# Editing a minibinder against an Fe2OG dioxygenase domain

The target is an Fe2OG dioxygenase domain-containing protein from Acidimicrobiales, possibly just one domain of it. The site is the edge of a β-sheet and the face beside it, which the 66-residue starting binder meets with a strand and a helix.

Target sequence: MLGEVLGLPELAARSVNGPDMLACIDYRPSPDGTEAVIDGQLRMGAHSDYTTYTLLLADPVPGLQIVGSDGSWVDVIPAAGNLLMNVGDLLAIWTNDAWPSTLHRVVPMALGAAERRRSVAWFHYPDPDVVVAPLPAFVDDGESRYGATRVDAHVRGKLGAPKTGEAPTSASTIAERPV

Starting binder: QDYDEEGVFEFMRTLSPSEIAALMREVYEKMSEYDDEDDGEKLIEALEEAASEYSDDAGFTYRYRR

Predicted complex (target, then binder):
Amino acid sequence: MLGEVLGLPELAARSVNGPDMLACIDYRPSPDGTEAVIDGQLRMGAHSDYTTYTLLLADPVPGLQIVGSDGSWVDVIPAAGNLLMNVGDLLAIWTNDAWPSTLHRVVPMALGAAERRRSVAWFHYPDPDVVVAPLPAFVDDGESRYGATRVDAHVRGKLGAPKTGEAPTSASTIAERPV
Amino acid sequence: QDYDEEGVFEFMRTLSPSEIAALMREVYEKMSEYDDEDDGEKLIEALEEAASEYSDDAGFTYRYRR
């Protein structure tokens, strides 16, 4: 279990009754094969996940991008059959950004056109009534980057936020993103 | 006519890491088997069957994007 691997049994104790979610998304090429890719258009806008963590199993083709350390978008092309793990907002809060949540997006890949990208994601959440704040072990120097947030309030605040191509300013603004 | 399709399952219990991985791989395989737009109902049934092996009470919502 993730909590045991991290040495944080509090994560496991607070994630018992779900809901966890599995999403499957089939990104297909245009049926007629002639639709031009509009510059700047995204298949999924830039966002961070509202989860503790997210697991991803996706086709080994371009489409998924993350923000690199210099603020540029970097392609992530998984090995066939490998699961990727993204740190979600809630784990970033719990760890006081020791493990930051990274923005990612899905872009259309016009070059080599006709490529299908299948994606299965598992979204792991703490129980909805849990209050998430930086754990004491991550605030020993006295600097907390986050206040306390209920899981259900955080998820509600993130629903409806527009997904865009804009780069984020920092992971420390996770809780302030609009609905 | 849809370019992107999305299915969402909601699980009211935490699955083990091995259960999660097995289910994700089975869902991925089913998506490969049903790649025609006209097979959407068959795909939904196949995904529900796969999910039921891991949770009798999994809720399922299917919707397309665009």

All structures, and all verdicts on whether binding rises, falls or holds, come from computation rather than measurement. Each trial edits the parent, the best design so far.

## Trial 1

Problem: Binder I20 packs on target W122, while binder D35 bonds to target R28 and R116. Does I20→M/D35→A weaken or strengthen the association?

Solution: It is predicted to weaken it greatly, leaving no reliable pose. Altered packing or the lost salt bridge to R116 could be responsible.

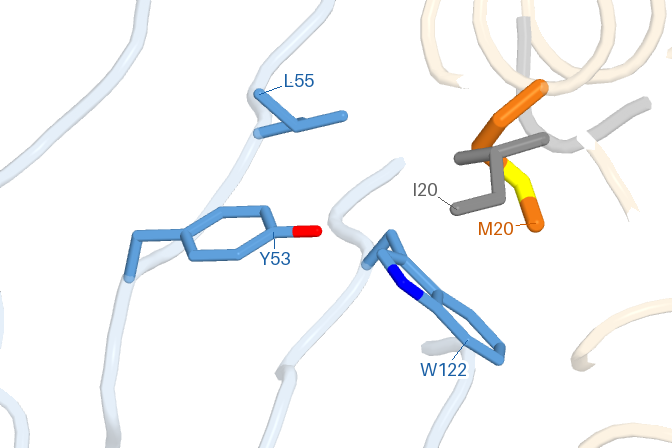
I20→M beside target Y53, L55 and W122, with the old side chain gray, the new one orange and target residues blue. Only one of the repeated predictions is pictured each time, with dashes for its possible hydrogen bonds; only those that persist from model to model count as bonds in the text.

## Trial 2

Problem: Binder E6 rests on target I25, and binder E10 on target P19. Should we worry that E6→A/E10→D might wreck binding?

Solution: No, predicted binding barely changes. A6 meets target C24 and D10 grazes target D20 and M21, so neither glutamate seems essential.

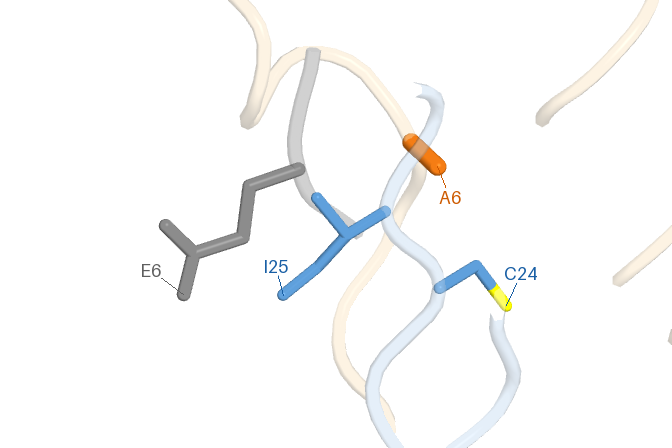
E6→A with target C24 and I25.

## Trial 3

Problem: Binder E10 touches target P19, and binder M24 nestles among target L55, L56, L57, L83, V120, A121 and W122. Would E10→I/M24→E make the complex more or less stable?

Solution: Far less stable, by prediction, with no dependable pose. Burying a carboxylate among hydrophobic residues is the likely cost, though the edits are not separated.

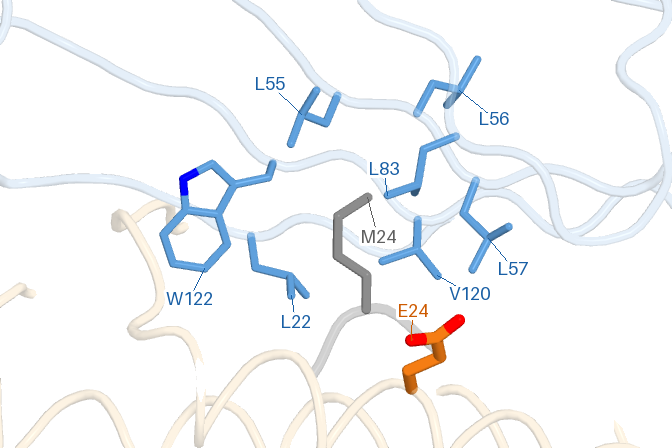
M24→E laid onto the parent's pose, among target L55, L57, L83, V120 and W122.

## Trial 4

Problem: Binder Q1 has no lasting contact and E10 touches target P19. Binder Y28 packs on target L57, D59 and R118, hydrogen-bonding to D59. Does Q1→M/E10→Q/Y28→L weaken or strengthen the association?

Solution: Neither, in the model. M1 stays free, Q10 adds target M21, and L28 packs on target L57, R118 and V120. Packing apparently can replace the hydrogen bond.

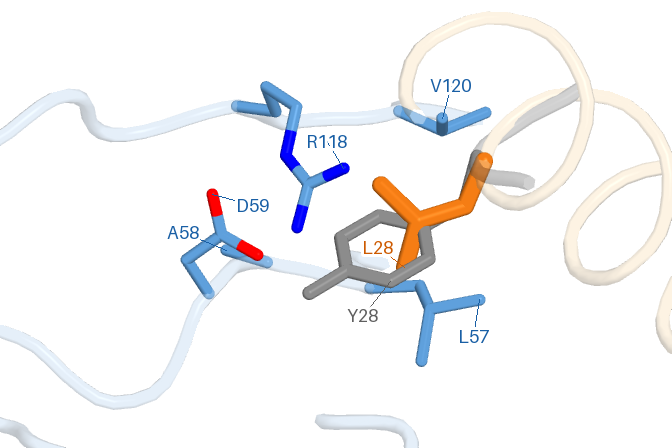
Y28→L with target L57, D59, R118 and V120.

## Trial 5

Problem: Binder F11 and L15 both pack on target W122, and binder Y28 bonds to target D59. Is F11→Y/L15→K/Y28→F cause for worry?

Solution: Yes, binding is predicted to worsen, and the pose becomes uncertain. Since leucine manages without the D59 bond, added polarity around W122 is the likelier culprit.

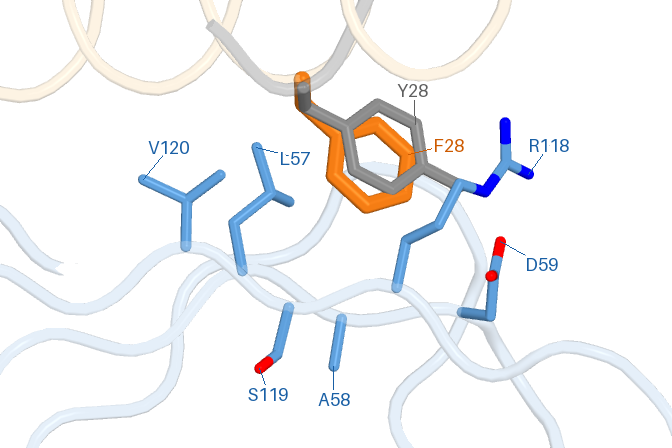
Y28→F with target L57, D59, R118 and V120.

## Trial 6

Problem: Binder G7 pairs with the backbone of target C24, and binder V27 packs on target L22, C24 and V120. With G7→V/V27→S, is the complex more or less stable?

Solution: More stable, the prediction says, and this becomes the parent. V7 keeps the pairing, while S27 touches only V120. Binder V8 and L47 gain contacts with target A23 and C24, respectively. Valine suits strands better than glycine and may steady this one, but either edit could contribute.

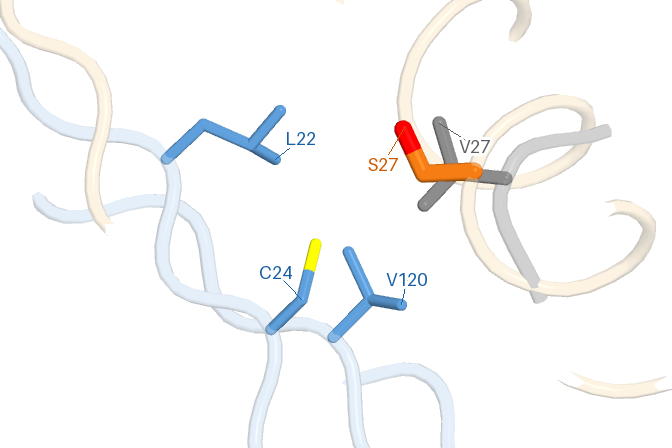
V27→S with target L22, C24 and V120.

## Trial 7

Problem: Binder F11 pairs with target D20 and packs on W122, while binder R13 brushes target V16, N17 and G18. Does F11→M/R13→F weaken or strengthen the association?

Solution: It weakens the predicted association. M11 keeps both contacts, but F13 finds no steady partner and binder T14 loses a backbone bond to target V16. A disturbed loop may be the cause.

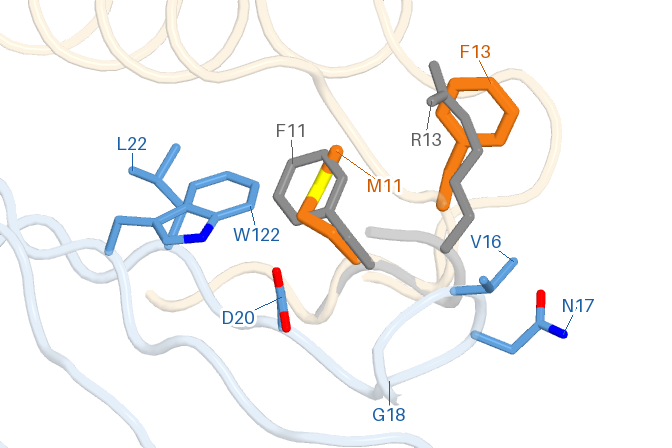
F11→M/R13→F with target V16, N17, G18, D20 and W122.

## Trial 8

Problem: Binder R25 packs on target L57 and bonds to the backbone of G81, while binder S32 bonds to target R118. Might R25→K/S32→N wreck binding?

Solution: No, the model leaves binding about level. K25 still touches L57 and N32 still bonds to R118, suggesting that the lost G81 bond matters little.

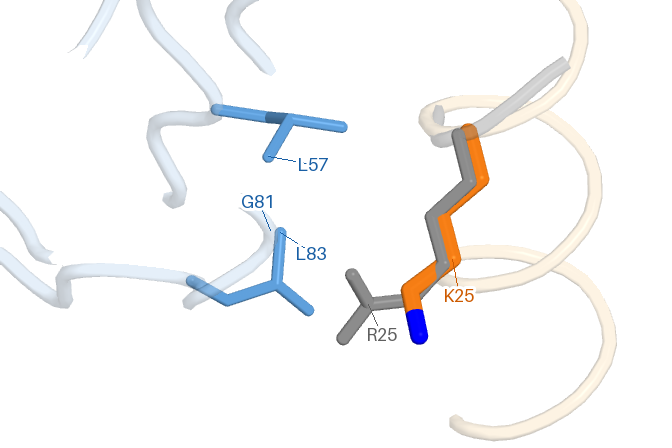
R25→K with target L57, G81 and L83.

## Trial 9

Problem: Binder F11 contacts target D20 and W122, and binder S32 bonds to target R118. Would F11→M/S32→R leave the complex more or less stable?

Solution: More stable, as computed, giving a new parent. M11 keeps its contacts, and binder Y28 gains target A58 and V120. R32 brings a like charge near R118, so the contacts do not readily explain the gain. With methionine present in both, trial 7's setback more plausibly reflects F13.

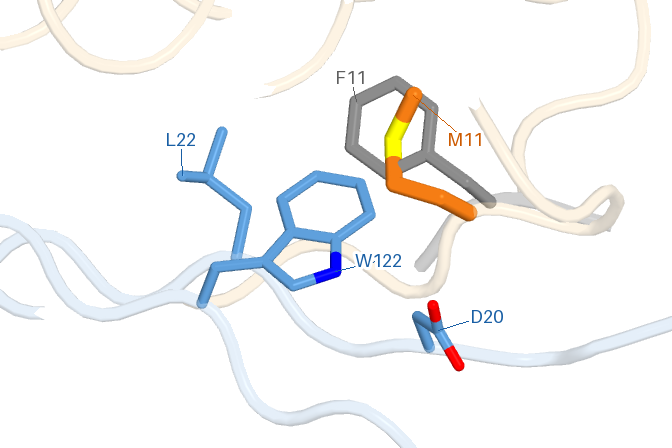
F11→M with target D20, L22 and W122.

## Trial 10

Problem: Binder D4 packs on target Y27, bonds to the backbone of R28 and forms a salt bridge with R43. Binder M12 touches target P19. Does D4→N/M12→G weaken or strengthen the association?

Solution: It is predicted to do neither. N4 keeps only Y27 and G12 loses contact. Binder D2 and Y3 now engage target R43 and R28, respectively, perhaps compensating.

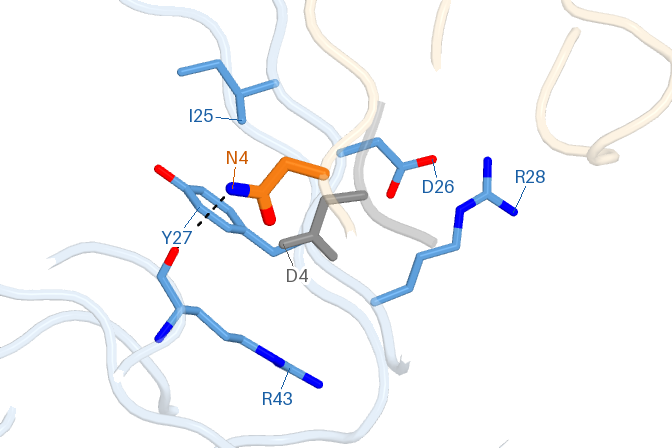
D4→N with target Y27, R28 and R43.

## Trial 11

Problem: Binder Q1 skims target Q41, L42 and R43, and binder L47 packs on target C24. Should Q1→Y/L47→F worry us?

Solution: Yes, predicted binding is far worse. Y1 reaches target Q41, R43 and P108, and F47 shifts to target L22, but binder M12 and T14 lose packing. The bulkier rings may push the binder out of place.

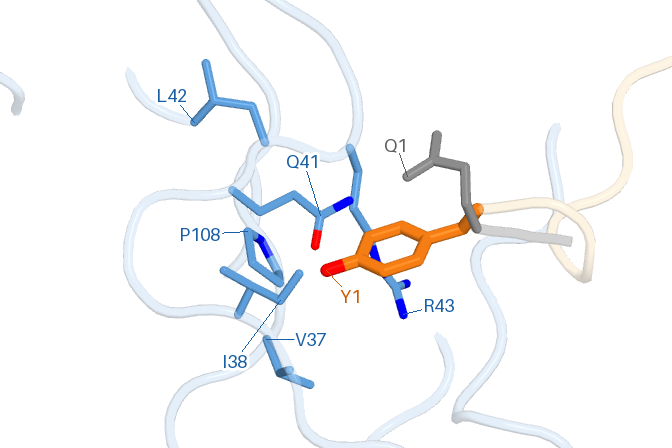
Q1→Y with target Q41, R43 and P108.

## Trial 12

Problem: Binder Q1 skims target Q41 to R43, D2 has no stable partner, and D4 contacts target Y27, R28 and R43. Is the complex more or less stable with Q1→G/D2→P/D4→A?

Solution: It is modelled as more stable and becomes the parent. G1 is free, P2 packs on Q41, A4 keeps Y27, and binder Y3 packs on target R28. Better terminal packing may outweigh the lost salt bridge, though no edit is isolated.

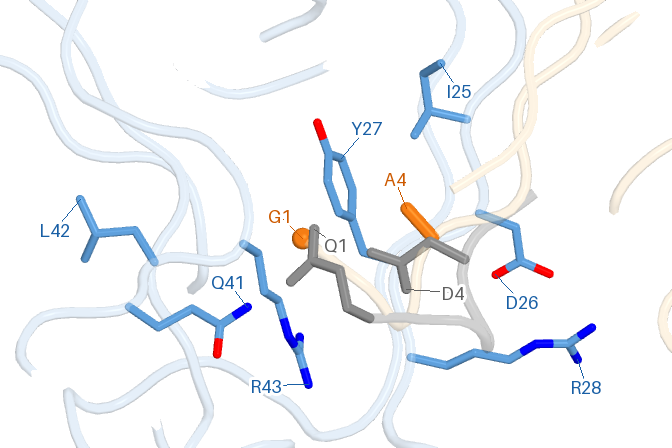
D4→A and Q1→G with target Y27, R28, Q41 and R43.

## Trial 13

Problem: Binder E5 pairs with the backbone of target D26 and forms a salt bridge with target R28, while binder G40 makes no steady contact. Does E5→L/G40→D weaken or strengthen the association?

Solution: It strengthens the predicted association, and both edits carry forward. L5 keeps the pairing and D40 takes over the bridge to R28. Together they may satisfy the arginine while moving negative charge away from D26.

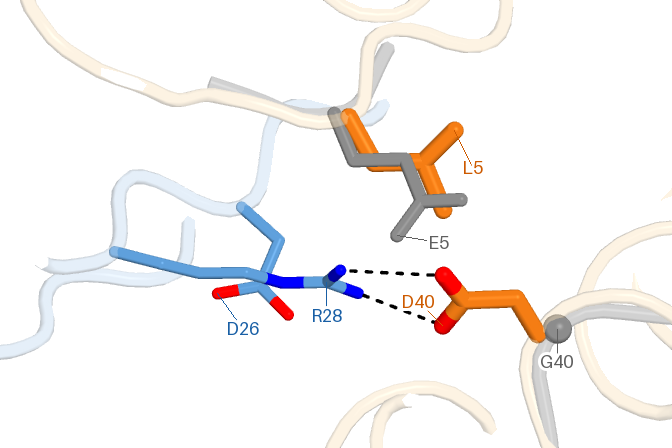
E5→L/G40→D with target D26 and R28.

## Trial 14

Problem: Binder V8 packs on target A23, and binder E37 on target R28. Could V8→D/E37→G wreck binding?

Solution: No, binding is expected to stay about the same. D8 turns to target M21 and G37 loses contact, so both original contacts appear dispensable.

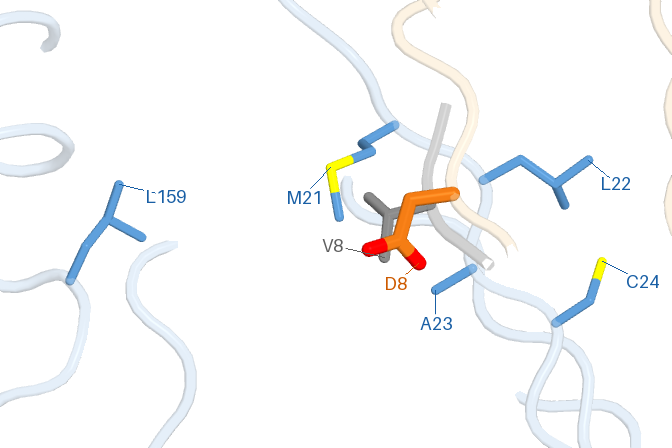
V8→D with target M21, L22 and A23.

## Trial 15

Problem: Binder R32 sits near the like charge of target R118, and binder R63 has no regular partner. Would R32→Q/R63→L make the complex more or less stable?

Solution: About equally stable, by prediction. Q32 only grazes R118, as L63 does target A175. Position 32 apparently does not need arginine.

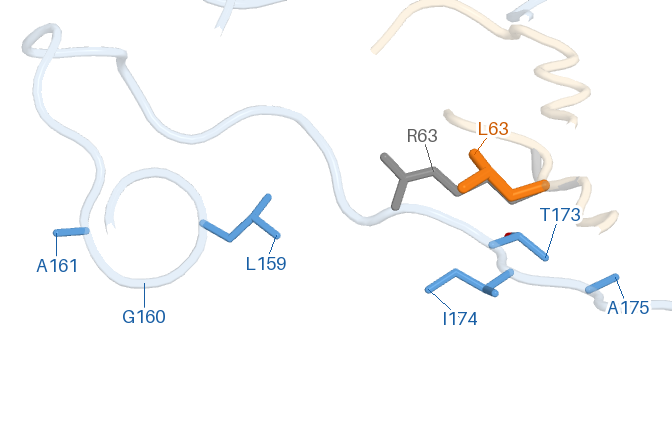
R63→L with target T173, I174 and A175.

## Trial 16

Problem: Binder Y28 packs on target L57, A58, D59 and V120, bonding to D59. Binder D35 bonds to target R116, and E37 touches target R28. Does Y28→H/D35→E/E37→V weaken or strengthen the association?

Solution: Neither, according to the model. H28 retains the D59 bond and much of the packing, E35 adds a salt bridge to target R118, and V37 barely reaches R28. Histidine seems an adequate stand-in for tyrosine.

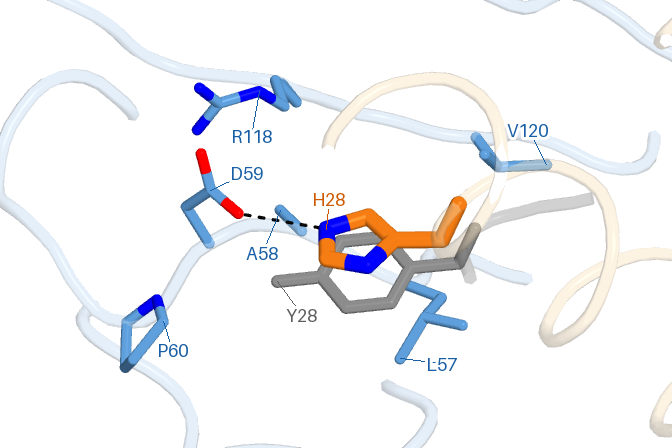
Y28→H with target L57, D59, R118 and V120.

## Trial 17

Problem: Binder L15 and I20 pack on target W122, and binder Y28 lies against target L57 to D59 and V120. Is L15→M/I20→Y/Y28→A cause for worry?

Solution: Yes, binding is predicted to fall sharply, with no trustworthy pose. Tyrosine may crowd W122 while alanine strips away packing, but their shares cannot be separated.

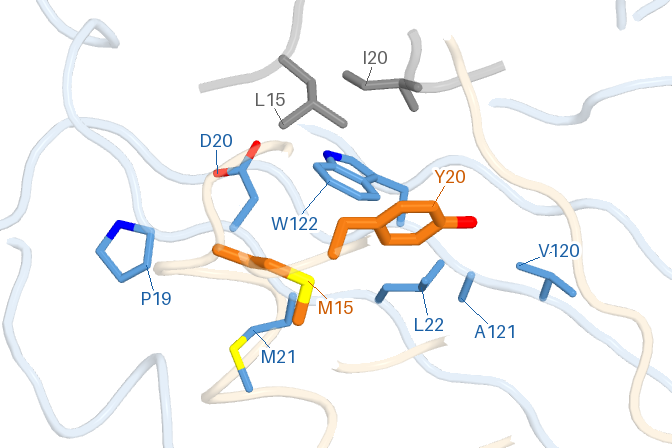
I20→Y and L15→M laid onto the parent's pose, with target L22, V120 and W122.

## What this target wants

The best design comes from trial 13 and carries Q1→G/D2→P/D4→A/E5→L/G7→V/F11→M/V27→S/S32→R/G40→D. It is predicted to bind far better than the start, with a confidently modelled interface.

Final binder: GPYALEVVFEMMRTLSPSEIAALMRESYEKMREYDDEDDDEKLIEALEEAASEYSDDAGFTYRYRR

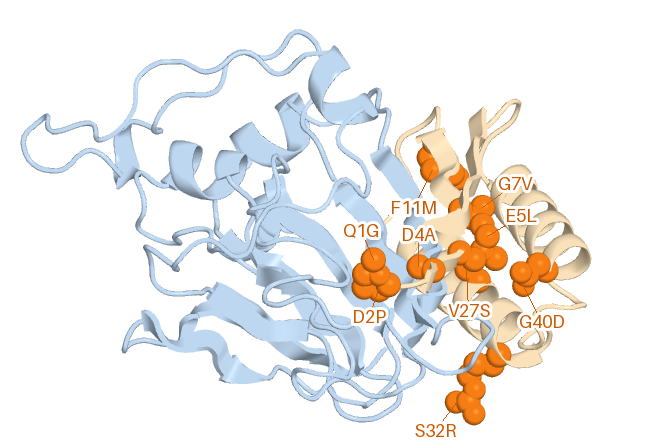
The final complex, with the target pale blue, the binder pale orange and side chains that differ from the start as orange spheres.

The predictions favor a binder strand whose positions 3, 5, 7, 9 and 11 pair with the backbones of target R28, D26, C24, L22 and D20. Valine at binder position 7 alongside serine at 27 does well, as does leucine at 5 when aspartate at 40 meets target R28.

They also favor hydrophobic cover for the sheet's face: binder M11, L15 and I20 around target W122, and binder M24 against target L55, L56, L83 and V120. Binder position 28 appears to need some bulk against target L57, with tyrosine, leucine and histidine all serving. Binder positions 6, 8, 32 and 37 look tolerant.

The changes to avoid, each seen only alongside other edits, are charge at binder positions 15 or 24, replacement of I20, alanine at 28, and aromatic rings at 1, 13 or 47.